# A nanobody against an FeS cluster protein from Cytobacillus

The target is an FeS cluster biogenesis domain-containing protein from Cytobacillus, and the binder is a nanobody. Residues are numbered sequentially along each chain, not by an antibody scheme.

Target sequence: MSVMFTFTSEAIEAIQSFQKDETTPSYVRYRIANVCCNQMQYDLAMTASAMPQEKIINFNGVDVLYHPADLKYLEGTEIDYKDDGFFIRSPHPLVATF

Starting nanobody: QVQLVESGGGLVQAGGSLRLSCAASGSSISTYNMGWYRQAPGKQRELVAVISRNGRILYADSVEGRSTISSDNAKNTVYLQLSSLKPEDTAVYYCNAELNEGGKLARLTFYWGQGTQVTVSS

Computed backbone of the complex, before any changes:
């Protein structure tokens, strides 16, 4: 199995806290929003529904959606929560994405 | 968004020094974490140095003690000073701008330059 992306315990706890509000969407979507020219963009957002081709990973009760085509870019990344915000970290250069 | 153009590469003898420059346009470098990466033939692109927007600096082990990253916001330019160069430092060096938009949710964007070749002869 390939090494998947991870969420820190801080990130999971923050999402769980937000989801206690019944108006908060049920899914977190982690995706590649743009791969063009000299840029690559990762996006983490809340959403109410899954798209047909998306897969779900559950992290301690938090459902995270991703598209399998994105997985090669998402692998090895870590989502963290600090200073009242989420951050995406990549420990490796993404040279294959260009 | 931001455009990055590297310069300062070239052929240098082992033990020599080079200063690479990364000129940014379209946006201020003060909004990004700025970095230098390199890719040698047949190898994956690897981190060399990063200077975060709040001034924290990280170097790869392979260049620690032999490199200095710095920024000049007025010139919108990031520099990498390489010294005590070795043939193993031969690579294309790429400038990178990382925008990490924190908040209730997150967006991470990387911007890359076209690279500048550094060749270190023995």
């Amino acid at each position: 199995m390939s090494v998947m992306f991870t969420f820190t315990s801080e990130a999971i706890e923050a999402i769980q806290s937000f989801q206690k509000d019944e108006t908060t969407p049920s899914y977190v979507r982690y995706r590649i929003a743009n791969v063009c020219c000299n840029q690559m963009q990762y996006d983490l957002a809340m959403t109410a529904s899954a798209m047909p081709q998306e897969k779900i990973i559950n992290f301690n009760g938090v459902d995270v959606l991703y598209h399998p085509a994105d997985l090669k870019y998402l692998e090895g990344t870590e989502i963290d929560y600090k200073d009242d915000g989420f951050f995406i970290r990549s420990p490796h250069p993404l040279v294959a994405t260009f | 968004q931001v455009q990055l153009v590297e310069s300062g590469g070239g052929l240098v003898q082992a033990g020599g020094s080079l200063r690479l420059s990364c000129a940014a346009s379209g946006s201020s470098i003060s909004t990004y974490n700025m970095g230098w990466y390199r890719q040698a033939p047949g190898k994956q692109r690897e981190l060399v140095a990063v200077i975060s927007r709040n001034g924290r600096i990280l170097y790869a082990d392979s260049v620690e003690g032999r490199s200095t990253i710095s920024s000049d916001n007025a010139k919108n330019t990031v520099y990498l000073q390489l010294s005590s160069l070795k043939p193993e430092d031969t690579a294309v060096y790429y400038c990178n701008a990382e925008l990490n938009e924190g908040g209730k949710l997150a967006r991470l964007t990387f911007y890359w330059g076209q690279g500048t070749q550094v060749t270190v002869s023995s």

All structures and binding outcomes described here were computed, and none was measured in a laboratory.

## CDR3 along the target's strands

The first candidate carried Leu108→Pro/Tyr111→Asn, both in CDR3, the nanobody's third variable loop. In the starting design, Leu108 paired backbone to backbone with the target's Tyr42 and touched Tyr42 and Ile88, while Tyr111 lay against Gln39. The predicted consequence for binding was impairment, so the starting design remained the current lead. The new contacts could not be modelled reliably. Proline has no backbone N–H, which may have disturbed the strand-like pairing.

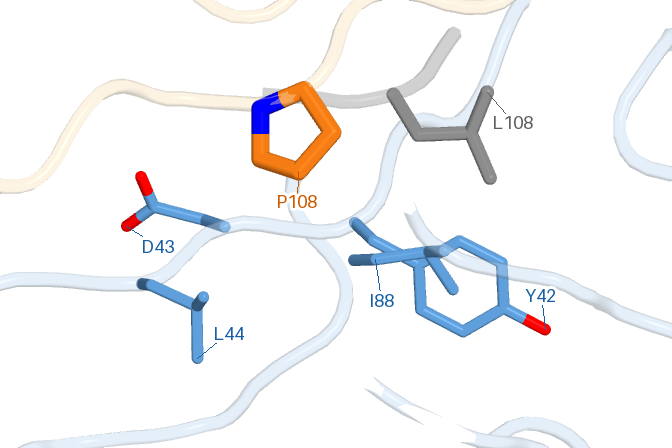
Leu108→Pro near target residues Tyr42, Asp43, Leu44 and Ile88, with the old side chain in gray, the new one in orange and the target in blue. Dashes in these pictures mark polar contacts in a single prediction; the text counts only contacts that most of the models share.

Next came Ala106→Gly/Phe110→Lys. Ala106 paired with the backbone of Leu44 and touched Leu44, Phe86 and Ile88; Phe110 paired with the backbone of Met40 and touched Tyr42 and Leu94. Relative to the current lead, this variant was predicted to reduce binding, and it was dropped. No trustworthy placement emerged for either new residue. Swapping an aromatic side chain for a charged one probably suited this largely nonpolar spot poorly.

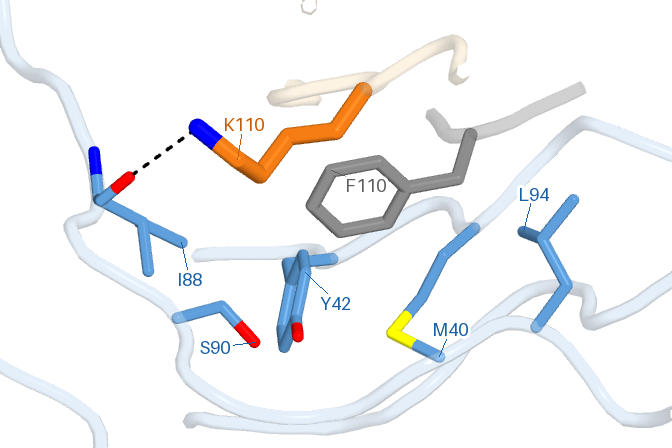
Phe110→Lys beside the target's Met40, Tyr42, Ile88, Ser90 and Leu94.

The third candidate combined Arg107→Gln/Thr109→Phe. Arg107 touched Gln41 and formed a salt bridge with the target's Asp43, and Thr109 made a hydrogen bond to Gln41. The modelled outcome was a loss of binding, leaving the lead unchanged. The new contacts stayed unresolved, but glutamine is neutral and cannot form a salt bridge with Asp43, a likely part of the cost.

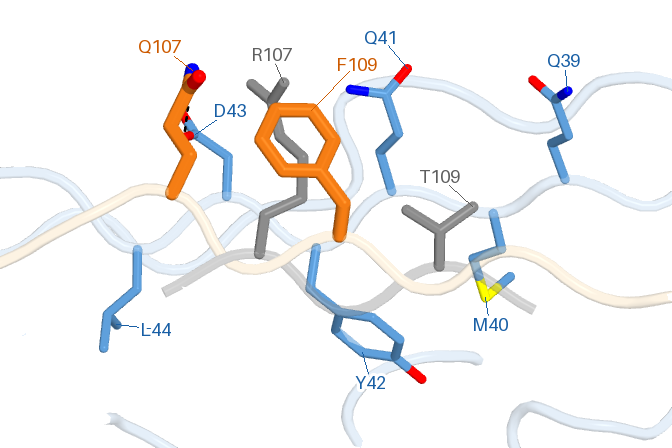
Arg107→Gln/Thr109→Phe with target residues Gln39 to Leu44.

Then Leu105→Gly/Leu108→Tyr was tried. Leu105 touched Leu44, Ala45 and Met46, and Leu108 sat against Tyr42 and Ile88. So here's the deal with this variant: it was predicted to bind the target worse, and it was not kept. Its interface could not be placed with confidence. Glycine has no side chain to fill the space leucine occupied, which may have contributed.

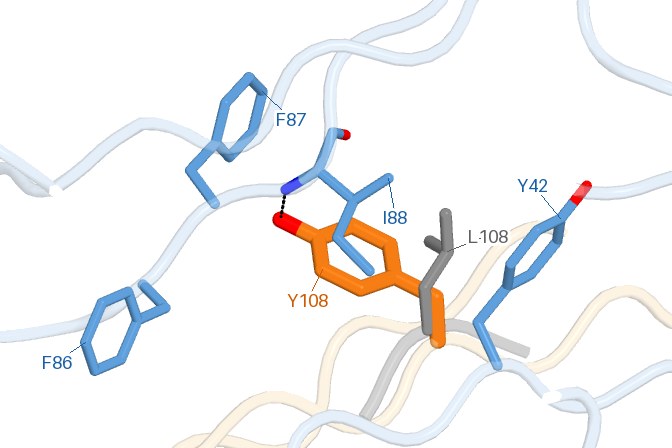
Leu108→Tyr near the target's Tyr42, Phe86, Phe87 and Ile88.

Another candidate paired Leu108→Met/Thr109→Ile, replacing the same leucine and the threonine that hydrogen-bonded to Gln41. Predicted binding deteriorated, and the lead stood. The model offered no dependable view of the new contacts. Isoleucine has no hydroxyl group, so the side-chain hydrogen bond to Gln41 was probably lost.

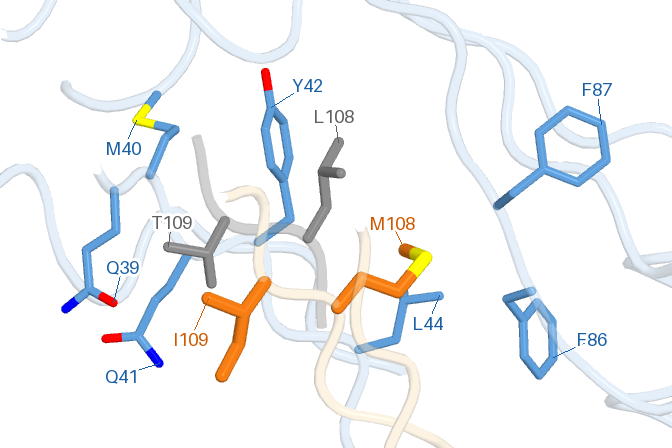
Leu108→Met/Thr109→Ile among target residues Gln39, Met40, Gln41, Tyr42, Leu44, Phe86 and Phe87.

With Lys104→Val/Leu108→Phe, the edits reached Lys104, which rested on the target's Phe18, as well as Leu108 at Tyr42 and Ile88. Impairment was again the predicted effect, and the candidate was set aside. With the new contacts uncertain, the loss cannot be assigned to either replacement, though phenylalanine may have been too large for leucine's place.

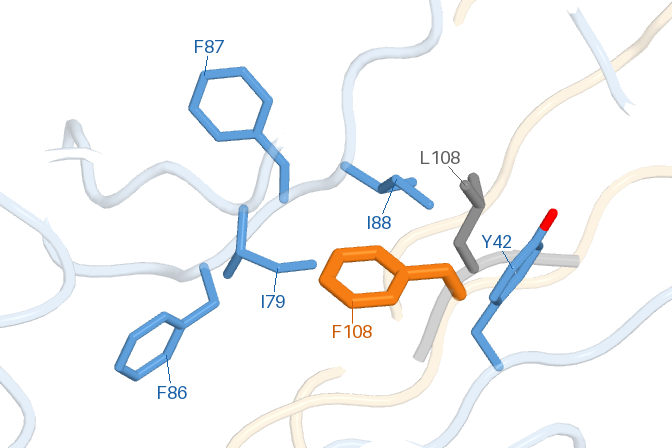
Leu108→Phe beside the target's Tyr42, Ile79, Phe86, Phe87 and Ile88.

Leu108→Tyr/Thr109→Ser followed, at the positions facing Tyr42 and Ile88 and facing Gln41. Compared with the lead, the variant was predicted to weaken binding, so it went no further. Its contacts could not be settled. Serine keeps a hydroxyl group, so a missing hydrogen-bonding group at 109 is not an obvious explanation.

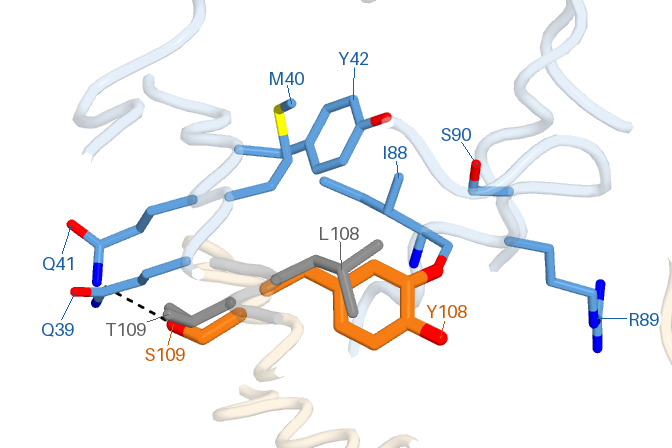
Leu108→Tyr/Thr109→Ser with the target's Gln39 to Tyr42 and Ile88 to Ser90.

## The two ends of CDR3

Asn100→His/Tyr111→Gln changed both ends of the loop. Asn100 touched the target's Phe87 and hydrogen-bonded to the backbone of Ile88; Tyr111 lay against Gln39. The predicted outcome was a gain in binding, and this candidate became the current lead. The modelled pose shifted. Gln111 now hydrogen-bonded to Gln39 and to the backbones of Cys37 and Asn38, while His100 kept only Phe87. Glutamine's polar side chain plausibly suited this strand edge better than tyrosine, although the two replacements were not tested apart.

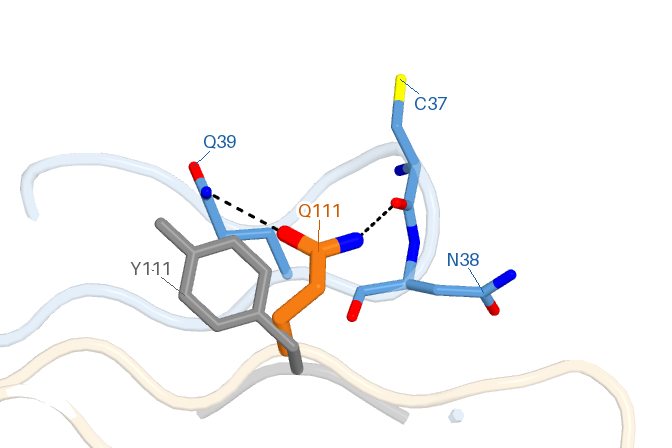
Tyr111→Gln beside the target's Cys37, Asn38 and Gln39.

From that lead, Lys104→Gln/Leu105→Val was tested. In the shifted pose Lys104 touched Ala45, and Leu105 reached Phe18, Val28, Leu44, Ala45, Met46 and Phe86 while pairing with the backbone of Leu44. So, the deal here: the variant was expected to bind worse, and the lead held. Gln104 moved to Phe18, and Val105 touched only Ala45. Valine is smaller than leucine and probably filled this greasy pocket less well.

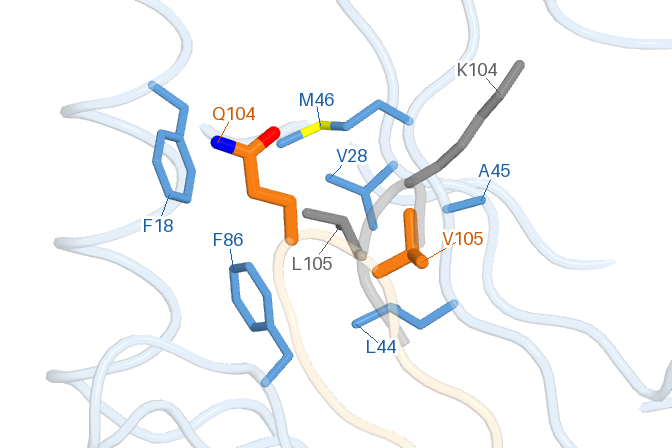
Lys104→Gln/Leu105→Val near target residues Phe18, Val28, Leu44, Ala45, Met46 and Phe86.

The next candidate carried Lys104→Glu/Phe110→Ile. Lys104 touched Ala45, and Phe110 paired with the backbone of Met40 and touched Tyr42. Predicted binding improved, and both replacements were carried forward. Glu104 still touched Ala45 and Ile110 kept the pairing with Met40, but contacts to Tyr42, from His100 to Phe87 and from Trp112 to Asn38 disappeared. The contacts therefore do not explain the gain.

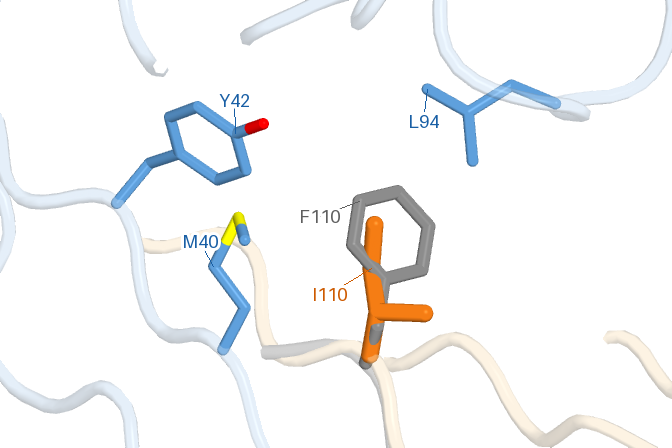
Phe110→Ile beside the target's Met40, Tyr42 and Leu94.

Leu105→Gly/Arg107→Gln came next, removing the leucine set among Phe18, Leu44, Ala45, Met46 and Phe86 and the arginine bridged to Asp43, which also sat near the like-charged Arg31. The predicted consequence was severe impairment, and the lead stayed. The new contacts were not reliably modelled, but the pair gave up both a large hydrophobic side chain and a positive charge, a plausible double cost.

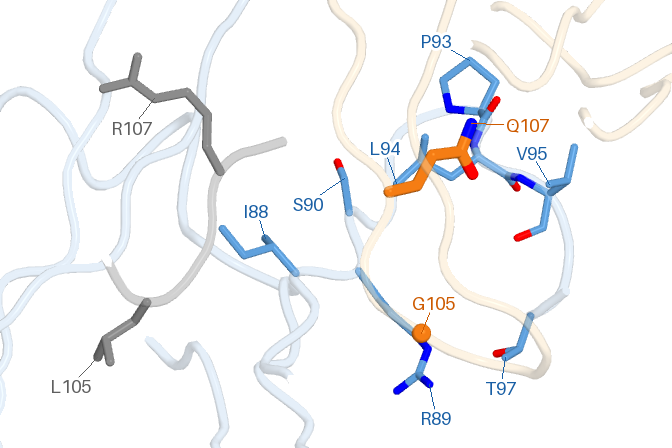
Leu105→Gly/Arg107→Gln, laid onto the earlier design's pose, with target residues Ile88, Arg89, Ser90, Pro93, Leu94, Val95 and Thr97.

## CDR2 beside Phe98, and back to CDR3

Val50→Phe/Ser52→Ile moved to CDR2, the second variable loop, where both residues touched the target's Phe98. Relative to the current lead, the predicted change in binding was essentially nothing, and the lead was retained. Neither new side chain kept a steady contact, while Gln1 gained a hydrogen bond to Gln39. The Phe98 contacts may therefore matter little, or the new bond may have offset them.

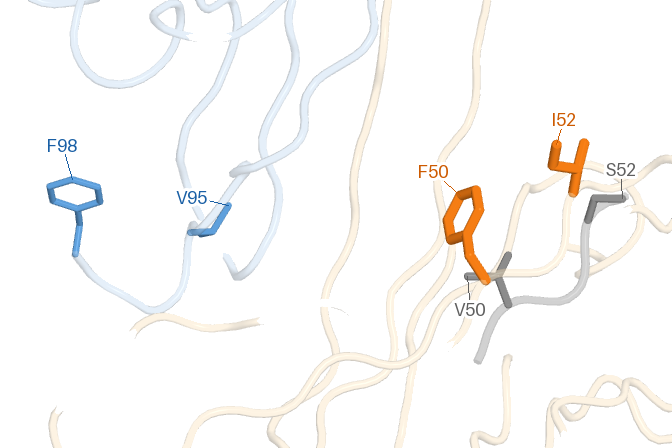
Val50→Phe/Ser52→Ile near the target's Val95 and Phe98.

Ala106→Ile/Gln111→Tyr was then built. Ala106 paired with Leu44 and touched Phe86 and Ile88; Gln111 held its hydrogen bonds to Cys37, Asn38 and Gln39. The modelled outcome was a large loss of binding, so neither replacement was kept. The pose shifted, Ile106 lost Ile88, and Tyr111 merely touched Gln39. The missing polar contacts at 111 probably contributed, and isoleucine may have been too bulky at 106.

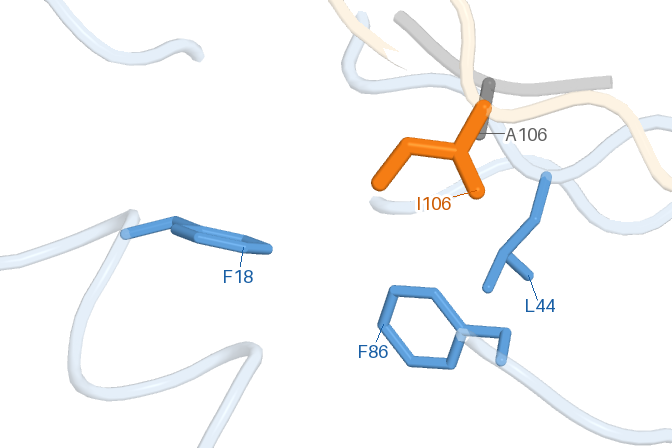
Ala106→Ile, with the old binder laid onto the new pose, near the target's Phe18, Leu44 and Phe86.

Leu58→Val/Leu105→Phe changed a CDR2 residue touching Phe98 and the CDR3 leucine among Phe18, Leu44, Ala45, Met46 and Phe86. The variant was predicted to bind about the same, and the lead did not change. Val58 made no steady contact, and Phe105 kept only Ala45. Phenylalanine is still large and hydrophobic, which may be why it was tolerated.

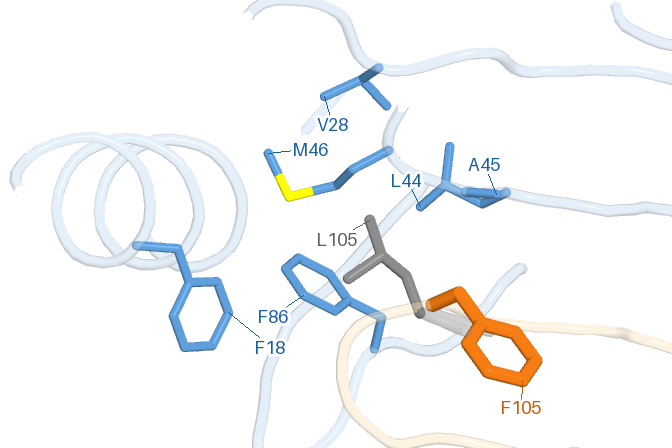
Leu105→Phe among the target's Phe18, Val28, Leu44, Ala45, Met46 and Phe86.

Leu58→Phe/Glu104→Ile altered the same CDR2 position, at Phe98, and the glutamate resting on Ala45. Predicted binding deteriorated, and the candidate was discarded. Phe58 found no steady partner, while Ile104 still touched Ala45. The contacts do not show why losing the negative charge at 104 would hurt.

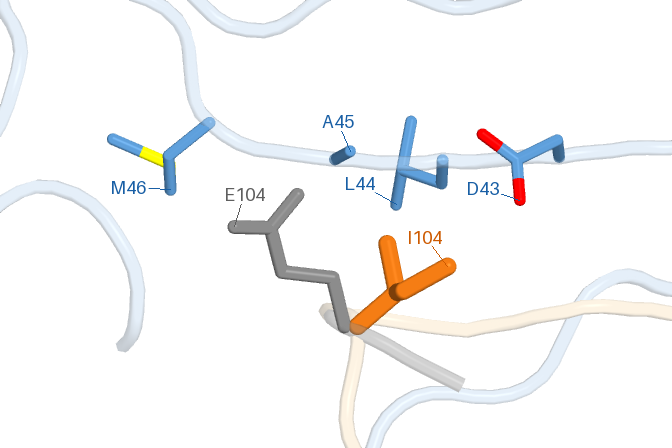
Glu104→Ile beside the target's Asp43, Leu44, Ala45 and Met46.

Ser52→Arg/Leu108→Ala joined the CDR2 serine at Phe98 with the leucine at Tyr42 and Ile88. The predicted effect was a marked impairment, and the lead remained. Arg52 had no steady contact. Ala108 kept the same listed partners and backbone pairing, but its smaller side chain probably buried less hydrophobic surface.

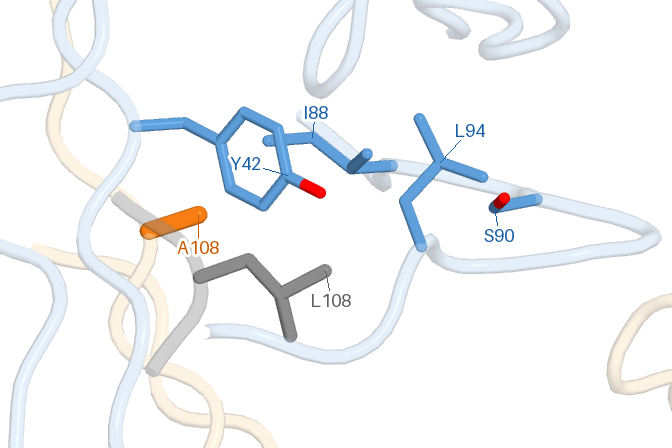
Leu108→Ala near the target's Tyr42, Ile88, Ser90 and Leu94.

## CDR3 opposite Phe86

Gly103→Arg/Ala106→Thr was the last candidate. Gly103 had no steady contact in the lead, while Ala106 paired with Leu44 and touched Phe86 and Ile88. Relative to the lead, the variant was predicted to improve binding, and it took over. Thr106 kept the pairing and added a side-chain hydrogen bond to the backbone of Phe86, made possible by its hydroxyl group. His100 regained Phe87 and the Ile88 backbone. Arg103 touched nothing steadily, so its share is unclear.

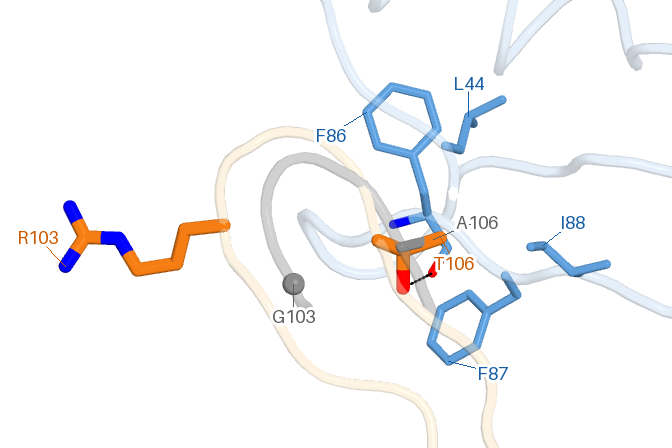
Gly103→Arg/Ala106→Thr beside the target's Leu44, Phe86, Phe87 and Ile88.

## The finished design

This last candidate was the best overall, predicted to bind far better than the starting nanobody, with moderate confidence in its modelled interface. It carries Asn100→His, Gly103→Arg, Lys104→Glu, Ala106→Thr, Phe110→Ile and Tyr111→Gln.

Final design: QVQLVESGGGLVQAGGSLRLSCAASGSSISTYNMGWYRQAPGKQRELVAVISRNGRILYADSVEGRSTISSDNAKNTVYLQLSSLKPEDTAVYYCNAELHEGRELTRLTIQWGQGTQVTVSS

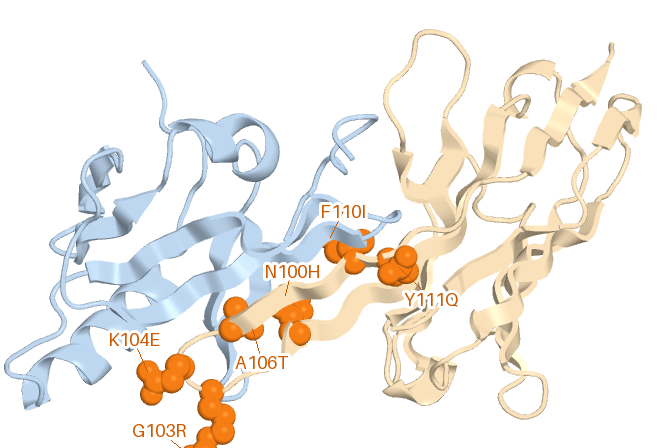
The whole final complex, with the target in pale blue, the binder in pale orange and the side chains that differ from the start as orange spheres.

## What this target wants from a binder

The predictions favor a CDR3 that runs along the target's strands, pairing with the backbones of Met40, Tyr42 and Leu44. Because every candidate carried two replacements, these lessons are about patterns, not proven single causes.

Position 105 wants a large hydrophobic side chain: leucine served best, phenylalanine was tolerated, and candidates with valine or glycine fell behind. Position 108 favors leucine; every candidate that replaced it, with proline, tyrosine, methionine, phenylalanine or alanine, was predicted to be worse. Arginine at 107 looks worth keeping for its salt bridge with Asp43, despite the nearby Arg31, since both candidates with glutamine there lost ground. Threonine at 109 also looks worth keeping, although its replacements never appeared alone.

Position 106 seems to want a modest side chain with a hydroxyl group. Threonine appeared in a gain, while glycine and isoleucine appeared in losses. At 111, glutamine's hydrogen bonds fit the polar edge at Cys37, Asn38 and Gln39; asparagine and a return to tyrosine both came with losses. Isoleucine at 110 and glutamate at 104 arrived together in a gain, so their shares are unknown, but lysine at 110 and valine, glutamine or isoleucine at 104 all featured in weaker candidates. Histidine at 100 can reach Phe87 and the Ile88 backbone, while the value of arginine at 103 remains open.

CDR2 appears more forgiving: changes at 50, 52 and 58 could cost the Phe98 contacts without a predicted penalty, and the losses involving 52 and 58 also included a CDR3 change. What the predictions advise against is shrinking Leu105, replacing Leu108, neutralizing Arg107 or giving up the polar contacts of Gln111.